# Fitting a small helical binder to gluconokinase

How does a small protein grip a surface where charged side chains, exposed backbone and greasy patches sit side by side? Polar groups that give up water need new partners, while nonpolar patches need a matching shape. That was the problem posed by this site on bacterial gluconokinase, and our starting point was a 63-residue minibinder with three helices.

Target sequence: MSGDQTGAAPRTHHVVVIGVSGSGKSTIAAELAGRLNLRFADADDFHPPANVAKMSEGIPLTDEDRLPWLQSLATWMRERGAAGESTVLACSALKRSYRDLLREGGGQVAFLHLDGPAETILSRMRTRDHFMPPSLLESQVATLEPLEADEPGTALDLTLTREEIVDRAEDWLVGPGGLPAPPDRPHRGGDPR

Starting binder: MLDELEAVLWEYFEEFEMSDSSARAAYDLAEELYDEEDYGEGDDVEAIARDFWRRWLRARYQQ

Here is the predicted structure of the unmutated complex.
Amino acid sequence: MSGDQTGAAPRTHHVVVIGVSGSGKSTIAAELAGRLNLRFADADDFHPPANVAKMSEGIPLTDEDRLPWLQSLATWMRERGAAGESTVLACSALKRSYRDLLREGGGQVAFLHLDGPAETILSRMRTRDHFMPPSLLESQVATLEPLEADEPGTALDLTLTREEIVDRAEDWLVGPGGLPAPPDRPHRGGDPR
Amino acid sequence: MLDELEAVLWEYFEEFEMSDSSARAAYDLAEELYDEEDYGEGDDVEAIARDFWRRWLRARYQQ
Repeated sequence: MSGDQTGAAPRTHHVVVIGVSGSGKSTIAAELAGRLNLRFADADDFHPPANVAKMSEGIPLTDEDRLPWLQSLATWMRERGAAGESTVLACSALKRSYRDLLREGGGQVAFLHLDGPAETILSRMRTRDHFMPPSLLESQVATLEPLEADEPGTALDLTLTREEIVDRAEDWLVGPGGLPAPPDRPHRGGDPR
Repeated sequence: MLDELEAVLWEYFEEFEMSDSSARAAYDLAEELYDEEDYGEGDDVEAIARDFWRRWLRARYQQ
């Protein structure tokens, strides 16, 4: 195939699904990966051994601890983009400074913030993942810095059903997000859950 | 008791901002280990949760 005759190389798109624990980041990211042909990754897989050692001792990670982890995620996105692959990453990315580091991966990075009242998030955790005390979310809710107007992305309302959230995420990505519309490929076979 | 164990274990996942799929895997592991171990009402839930958390971390990152 003569790719040299087509002009500029296609841009790749890198989606980061953010939110607090219990918001459904991994589920939404995995579903978007299937719908939009994106390479999925879970940011938890990227922690360096030094971070894992601190976790095993129950010692909180600092911003300095998170830096090499965030850099490896940005590098992953850059490497996937160099290979022509668009990506979706599930990552809490609660602080603006973390999101700025992820954007250093280059290409077109967009954030989808799964946003909703703590009560909504806790309600979903209770019915699906057993009882979770309300205090579980207080630290992350206090840490969360909402997307700012100059950050590429949008908030998605957690009071909607999961299917509605995924539909809206796809609509935003294909429209304002600039992703090409998926080819007409209805083949997912079974339930995408 | 299993509910209390799961709640304490989730505090570790919340502290370290672990993803939902990682949290589900840790819950499944805790449930499996709880059924295999002879735990009762007198047991130290905090120590058990920390042990499960450390076991889960080893399984996930010891590759």

Every structure here, and every gain, loss or tie, was a computational estimate rather than a measurement. Each trial made swaps in the reference, meaning the best binder so far, and was compared with it.

## Trial 1

We began in helix 2 with Ser21→Arg, Ser22→Thr and Ala23→Glu. The serines had hydrogen-bonded to target Asp42 and Asp44, respectively, while Ala23 had no regular partner. Our model estimated that these swaps sharply diminished binding. The variant could not be placed reliably on the target, leaving no contacts to explain the loss.

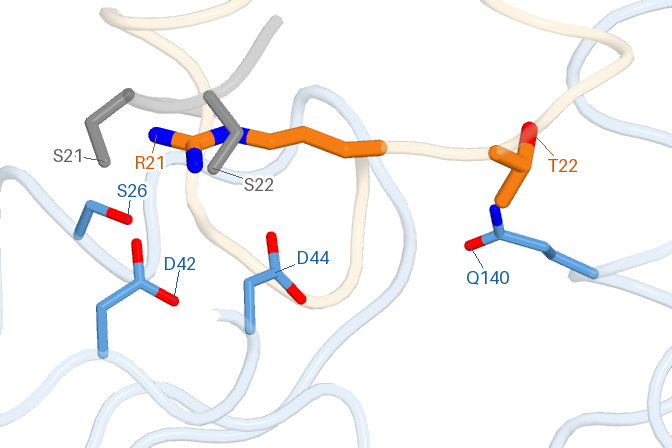
Ser21→Arg and Ser22→Thr laid onto the earlier pose, with old side chains gray, new ones orange, and target residues, including Asp42 and Asp44, blue. The close-ups each come from a single predicted structure, whose polar contacts are dashed; the text goes by what most predictions agree on, which may be fewer bonds.

## Trial 2

Next came Glu14→Val and Glu15→Leu in helix 1, with Arg60→Lys in helix 3. Glu14 had touched target Leu136 and Gln140, Glu15 target Pro60, and Arg60 target Asp44 and Asp45. From what the model said, the swaps likely enhanced binding, and this variant became the reference.

Val14 additionally reached target Ser21 and Leu137, Leu15 stayed against target Pro60, and Lys60 kept the salt bridge to target Asp45. Nonpolar side chains plausibly suited those leucine and proline surfaces better than carboxylates, although no swap was tested alone.

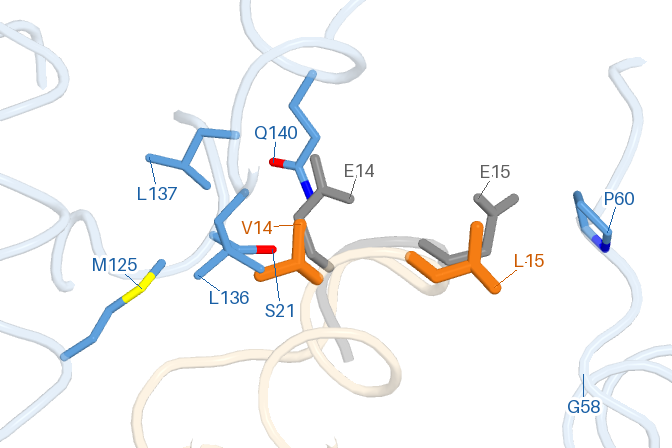
Glu14→Val and Glu15→Leu with target Ser21, Pro60, Leu136, Leu137 and Gln140.

## Trial 3

This trial combined Asp3→Trp, Phe16→Gln and Lys60→His. Asp3 and Lys60 had formed salt bridges with target Arg128 and Asp45, while Phe16, ending helix 1, lay against target Met55 and the Gly58–Leu61 loop. The variant was predicted to be a far worse binder than the reference.

Trp3 met target His130, and His60 hydrogen-bonded to target Asp45. Gln16 bonded to the loop's backbone but lost most of the ring's packing. The new hydrogen bonds apparently could not repay the lost packing and salt bridges.

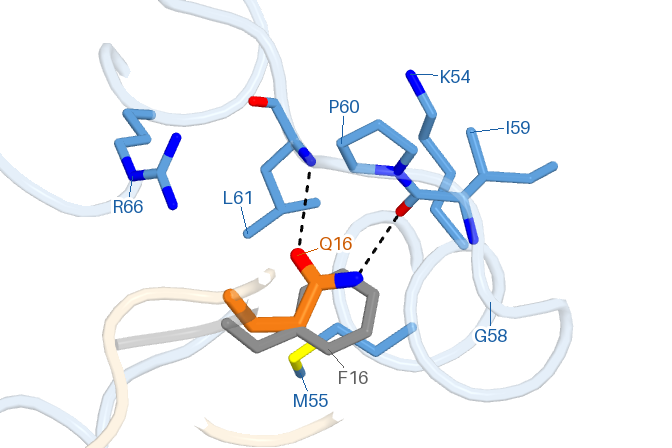
Phe16→Gln with target Met55, the Gly58–Leu61 loop and Arg66.

## Trial 4

Arg54→Lys changed a helix 3 residue that had bonded to the backbone of target Ser56 and paired with target Glu57. So here was the prediction: the variant bound about as well, and the reference stayed. Lys54 simply rested against target Ser56, suggesting that arginine's polar contacts added little net benefit.

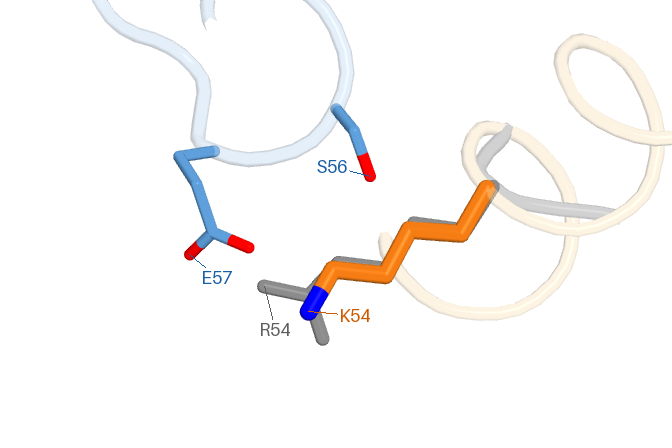
Arg54→Lys beside target Ser56 and Glu57.

## Trial 5

Then came Trp10→Lys, Tyr12→Ser and Asp20→Trp. In helix 1, Trp10 had covered target Met125 and Met132, and Tyr12 had grazed target Gly58. Asp20, opening helix 2, had hydrogen-bonded to the backbone of target Lys25, Ser26 and Thr27. Our model estimated that the swaps diminished binding.

Lys10 lost the packing against target Met125, Ser12 had no lasting contact, and Trp20 only brushed target Arg124 and Met125. Backbone amides at the start of a helix welcome a carboxylate, so losing Asp20 may have contributed.

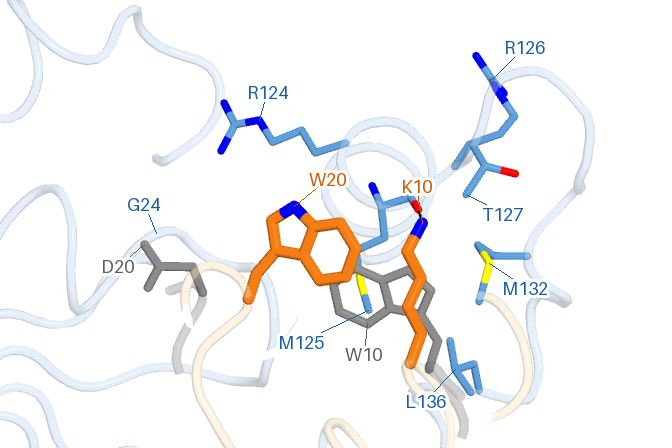
Asp20→Trp and Trp10→Lys with target Gly24, Arg124, Met125 and Met132.

## Trial 6

Ala7→Ser, Ser22→Asp and Leu57→Phe altered all three helices. Ala7 had lightly touched target Met132, Ser22 had skimmed target Asp44, and Leu57 had leaned on target Met55 and Ser56. According to the model, binding likely fell a long way.

Ser7 grazed target Pro133, and Phe57 added contact with target Val52. Asp22 put a negative charge beside target Asp44, making repulsion a reasonable suspect, though salt bridges to target Arg128 also disappeared.

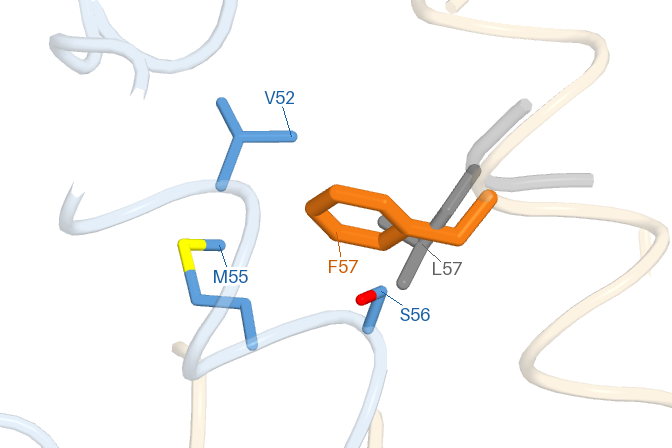
Leu57→Phe with target Val52, Met55 and Ser56.

## Trial 7

Leu5→Val shortened a helix 1 side chain that had made no consistent contact with the target. This variant was a better predicted binder than the reference and took its place. Val5 did not engage the target either, and binder Leu2 lost its contact with target Arg128. The contacts did not explain the gain.

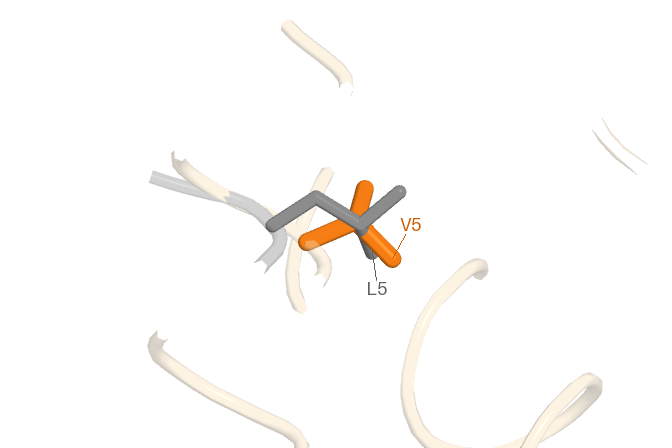
Leu5→Val, with no target residue close enough to draw.

## Trial 8

We then saw Asp3→Asn, Ala23→Glu and Leu57→Ile. Asp3 had paired with target Arg128, Ala23 had lacked a partner, and Leu57 had touched target Met55 and Ser56. Here was the model's verdict: binding was about the same, so the swaps were not kept.

Asn3 gave up the salt bridge to target Arg128, Glu23 formed one with it, and Ile57 preserved leucine's contacts. One charge pair may have compensated for the other.

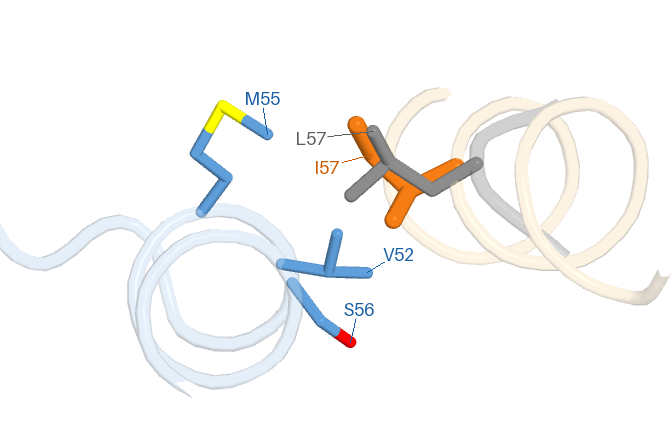
Leu57→Ile with target Val52, Met55 and Ser56.

## Trial 9

Phe16→Leu, on its own, replaced the ring that had nestled against target Met55 and the Gly58–Leu61 loop. Our model estimated that this greatly diminished binding. Leu16 reached only target Met55. Being greasy was apparently insufficient here, and the broad, flat ring was probably needed to span the loop.

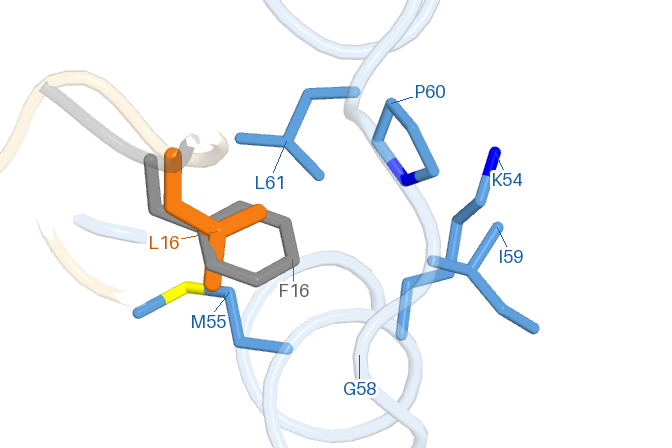
Phe16→Leu with target Met55 and the Gly58–Leu61 loop.

## Trial 10

Phe16→Val came with Ser21→Pro and Lys60→Arg. Phe16 had covered that same patch, binder Ser21 had hydrogen-bonded to target Ser26 and Asp42, and Lys60 had paired with target Asp45. From what the model said, these swaps likely weakened binding severely.

Val16 touched only target Met55, Pro21 met target Ser26 without hydrogen bonds, and Arg60 kept the salt bridge. Losing the ring was a plausible cause, perhaps compounded by proline's lack of a backbone hydrogen to donate.

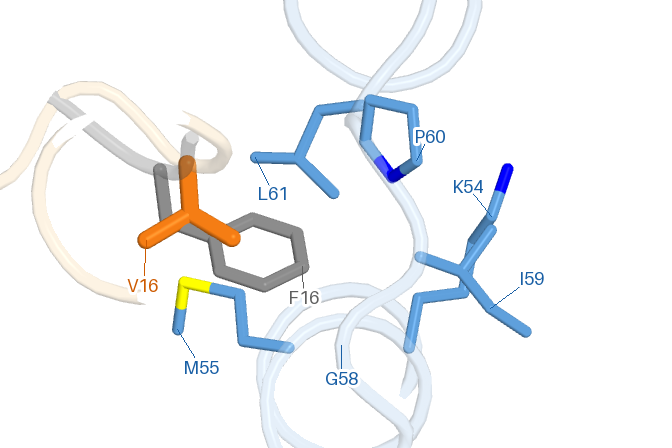
Phe16→Val with target Met55, Ile59, Pro60 and Leu61.

## Trial 11

Histidines arrived through Asp20→His, Arg54→His and Tyr61→His. Asp20 had gripped target Gly24 through Thr27, Arg54 had engaged target Ser56 and Glu57, and Tyr61, in helix 3, had met target Asp44, His47 and Val52. The computed result was a much poorer binder than the reference.

His20 lay against target Ser26 and Asp42, His54 against target Ser56, and His61 against target Val52. None kept its predecessor's hydrogen bonds, which probably mattered, though the costs could not be separated.

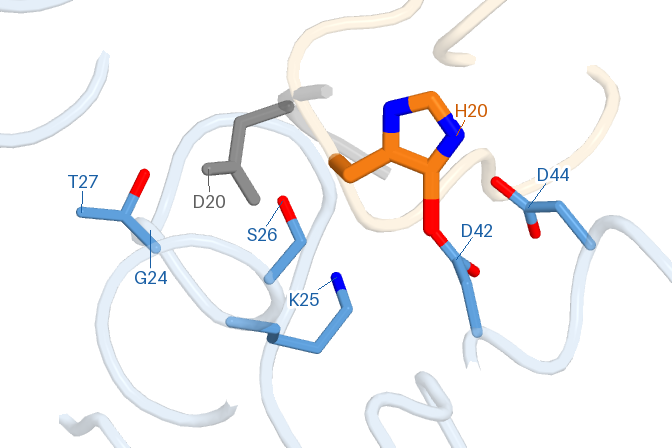
Asp20→His with target Gly24 through Thr27, Asp42 and Asp44.

## Trial 12

The next swaps were Phe16→Thr, Met18→Leu and Ser22→Tyr. Phe16 had spanned its usual patch, Met18 in the binder's loop had touched target Asp44 and Met55, and Ser22 had bonded to target Asp44. So here was the deal: predicted binding was far worse.

The binder shifted on the target. Leu18 kept methionine's partners, but Thr16 retained only target Met55, and Tyr22 lost the hydrogen bond. Too little bulk at position 16, and perhaps too much at 22, could account for this.

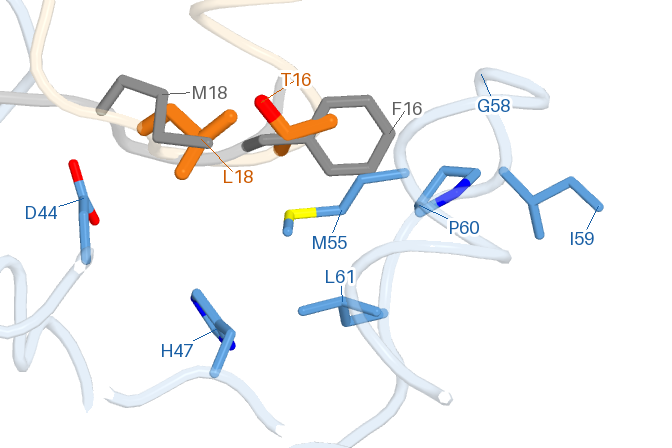
Phe16→Thr and Met18→Leu with target Asp44, Met55 and the Gly58–Leu61 loop.

## Trial 13

Asp3→Tyr, Phe16→Trp and Leu57→Tyr each introduced a larger aromatic side chain. Asp3 had paired with target Arg128, while Phe16 and Leu57 had both touched target Met55 and its neighbours. Our model estimated a steep drop in binding. It found no dependable arrangement for the complex, so crowding around target Met55 remained only a guess.

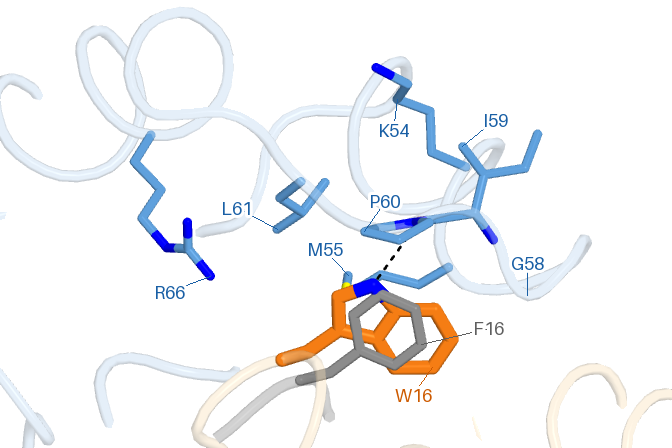
Phe16→Trp with target Met55, the Gly58–Leu61 loop and Arg66.

## Trial 14

Ala23→Glu now appeared alone, at a helix 2 position that had lacked a stable target contact. Going by the model, it likely diminished binding drastically. The binder's placement was uncertain, so contacts offered no explanation. This swap may have contributed to the loss in trial 1, yet it was tolerated in trial 8, suggesting that its effect depended on the accompanying swaps.

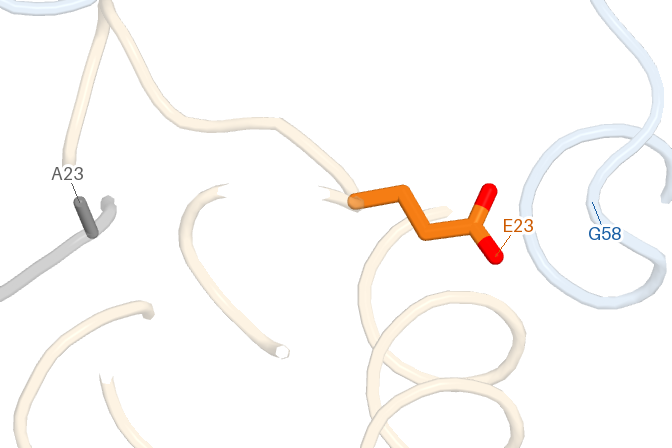
Ala23→Glu laid onto the earlier pose, with target Gly58.

## Trial 15

Asp3→Asn, Ser21→Arg and Ala25→Glu came together. Asp3 had paired with target Arg128, binder Ser21 had bonded to target Ser26 and Asp42, and Ala25 in helix 2 had no regular partner. The variant was predicted to bind better than the reference and replaced it.

Asn3 settled against target His130. Arg21 kept the backbone hydrogen bond to target Ser26 and reached target Phe40, while Glu25 stayed unengaged. Arginine's long side chain may have supplied useful packing, but the credit belonged to the set.

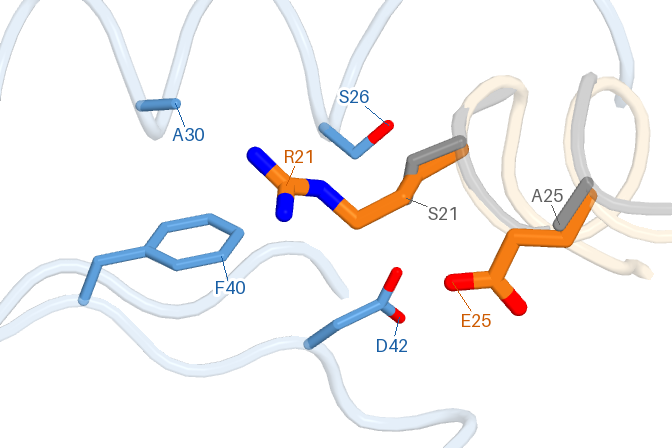
Ser21→Arg and Ala25→Glu with target Ser26, Ala30, Phe40 and Asp42.

## Trial 16

This trial made Phe13→Leu in helix 1, with Ser22→Thr and Ala26→Leu in helix 2. The backbone of Phe13 had bonded to target Ser21, binder Ser22 had bonded to target Asp44, and Ala26 had no persistent contact. Here was the estimate: binding was about equal, and the reference stayed.

Both hydrogen bonds survived, and Leu26 found no partner. Presumably the backbone bond did not require a ring, and threonine's hydroxyl could stand in for serine's.

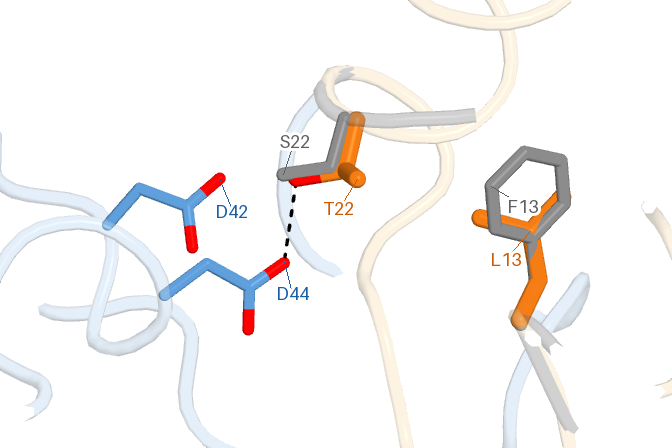
Ser22→Thr and Phe13→Leu with target Asp42 and Asp44.

## Trial 17

Leu57→Ile changed the branching of a side chain that had rested on target Met55 and Ser56. Our model estimated that it left binding essentially unchanged, and it was not carried forward. Ile57 touched the same residues, suggesting that either shape covered this patch adequately.

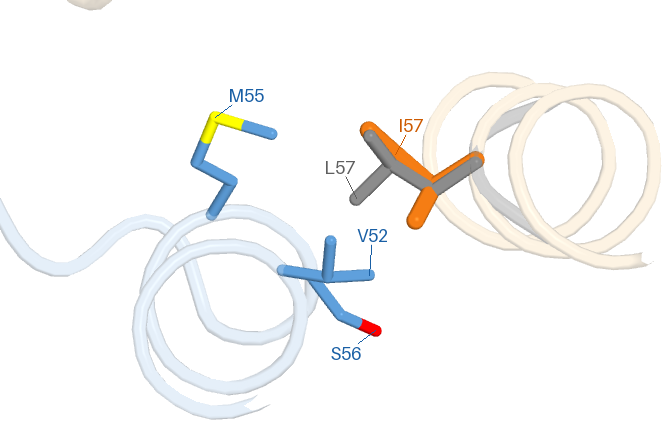
Leu57→Ile beside target Val52, Met55 and Ser56.

## What this target wants

The best design was the one from trial 15, predicted to bind far better than the start. It carried Asp3→Asn, Leu5→Val, Glu14→Val, Glu15→Leu, Ser21→Arg, Ala25→Glu and Arg60→Lys.

Final binder: MLNEVEAVLWEYFVLFEMSDRSAREAYDLAEELYDEEDYGEGDDVEAIARDFWRRWLRAKYQQ

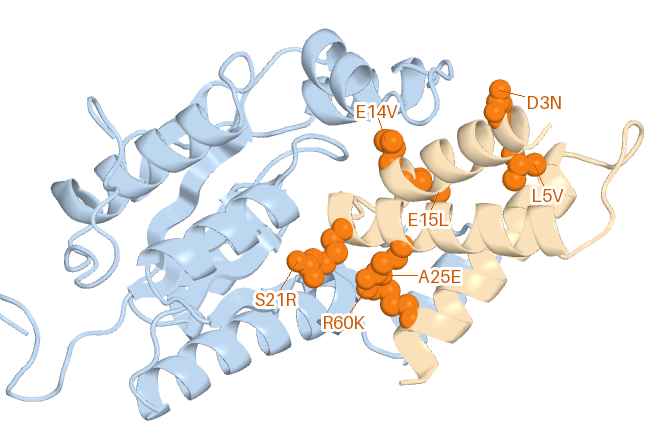
The final complex, with the target pale blue, the binder pale orange, and side chains that differ from the start as orange spheres.

The predictions favored phenylalanine at binder position 16, against target Met55 and the adjoining loop. Every variant replacing it fared far worse, although only leucine was tested alone. Along helix 1, the favored designs also placed nonpolar Trp10, Val14 and Leu15 against target methionines, leucines and proline.

In the polar centre, the predictions favored keeping Asp20 against the backbone of target Lys25 through Thr27, and a small hydroxyl side chain at position 22 beside target Asp44. Both lessons came from combined swaps, as did the support for Arg21. Binder Glu17, Ser19 and Trp53 also made contacts but were never varied. Helix 3 accepted arginine or lysine at 54 and leucine or isoleucine at 57, and kept a positive charge at 60 facing target Asp45.

The predictions argued against replacing Phe16, putting a ring in place of Asp20, placing an acid or a bulky ring at 22, and introducing Glu23 alone.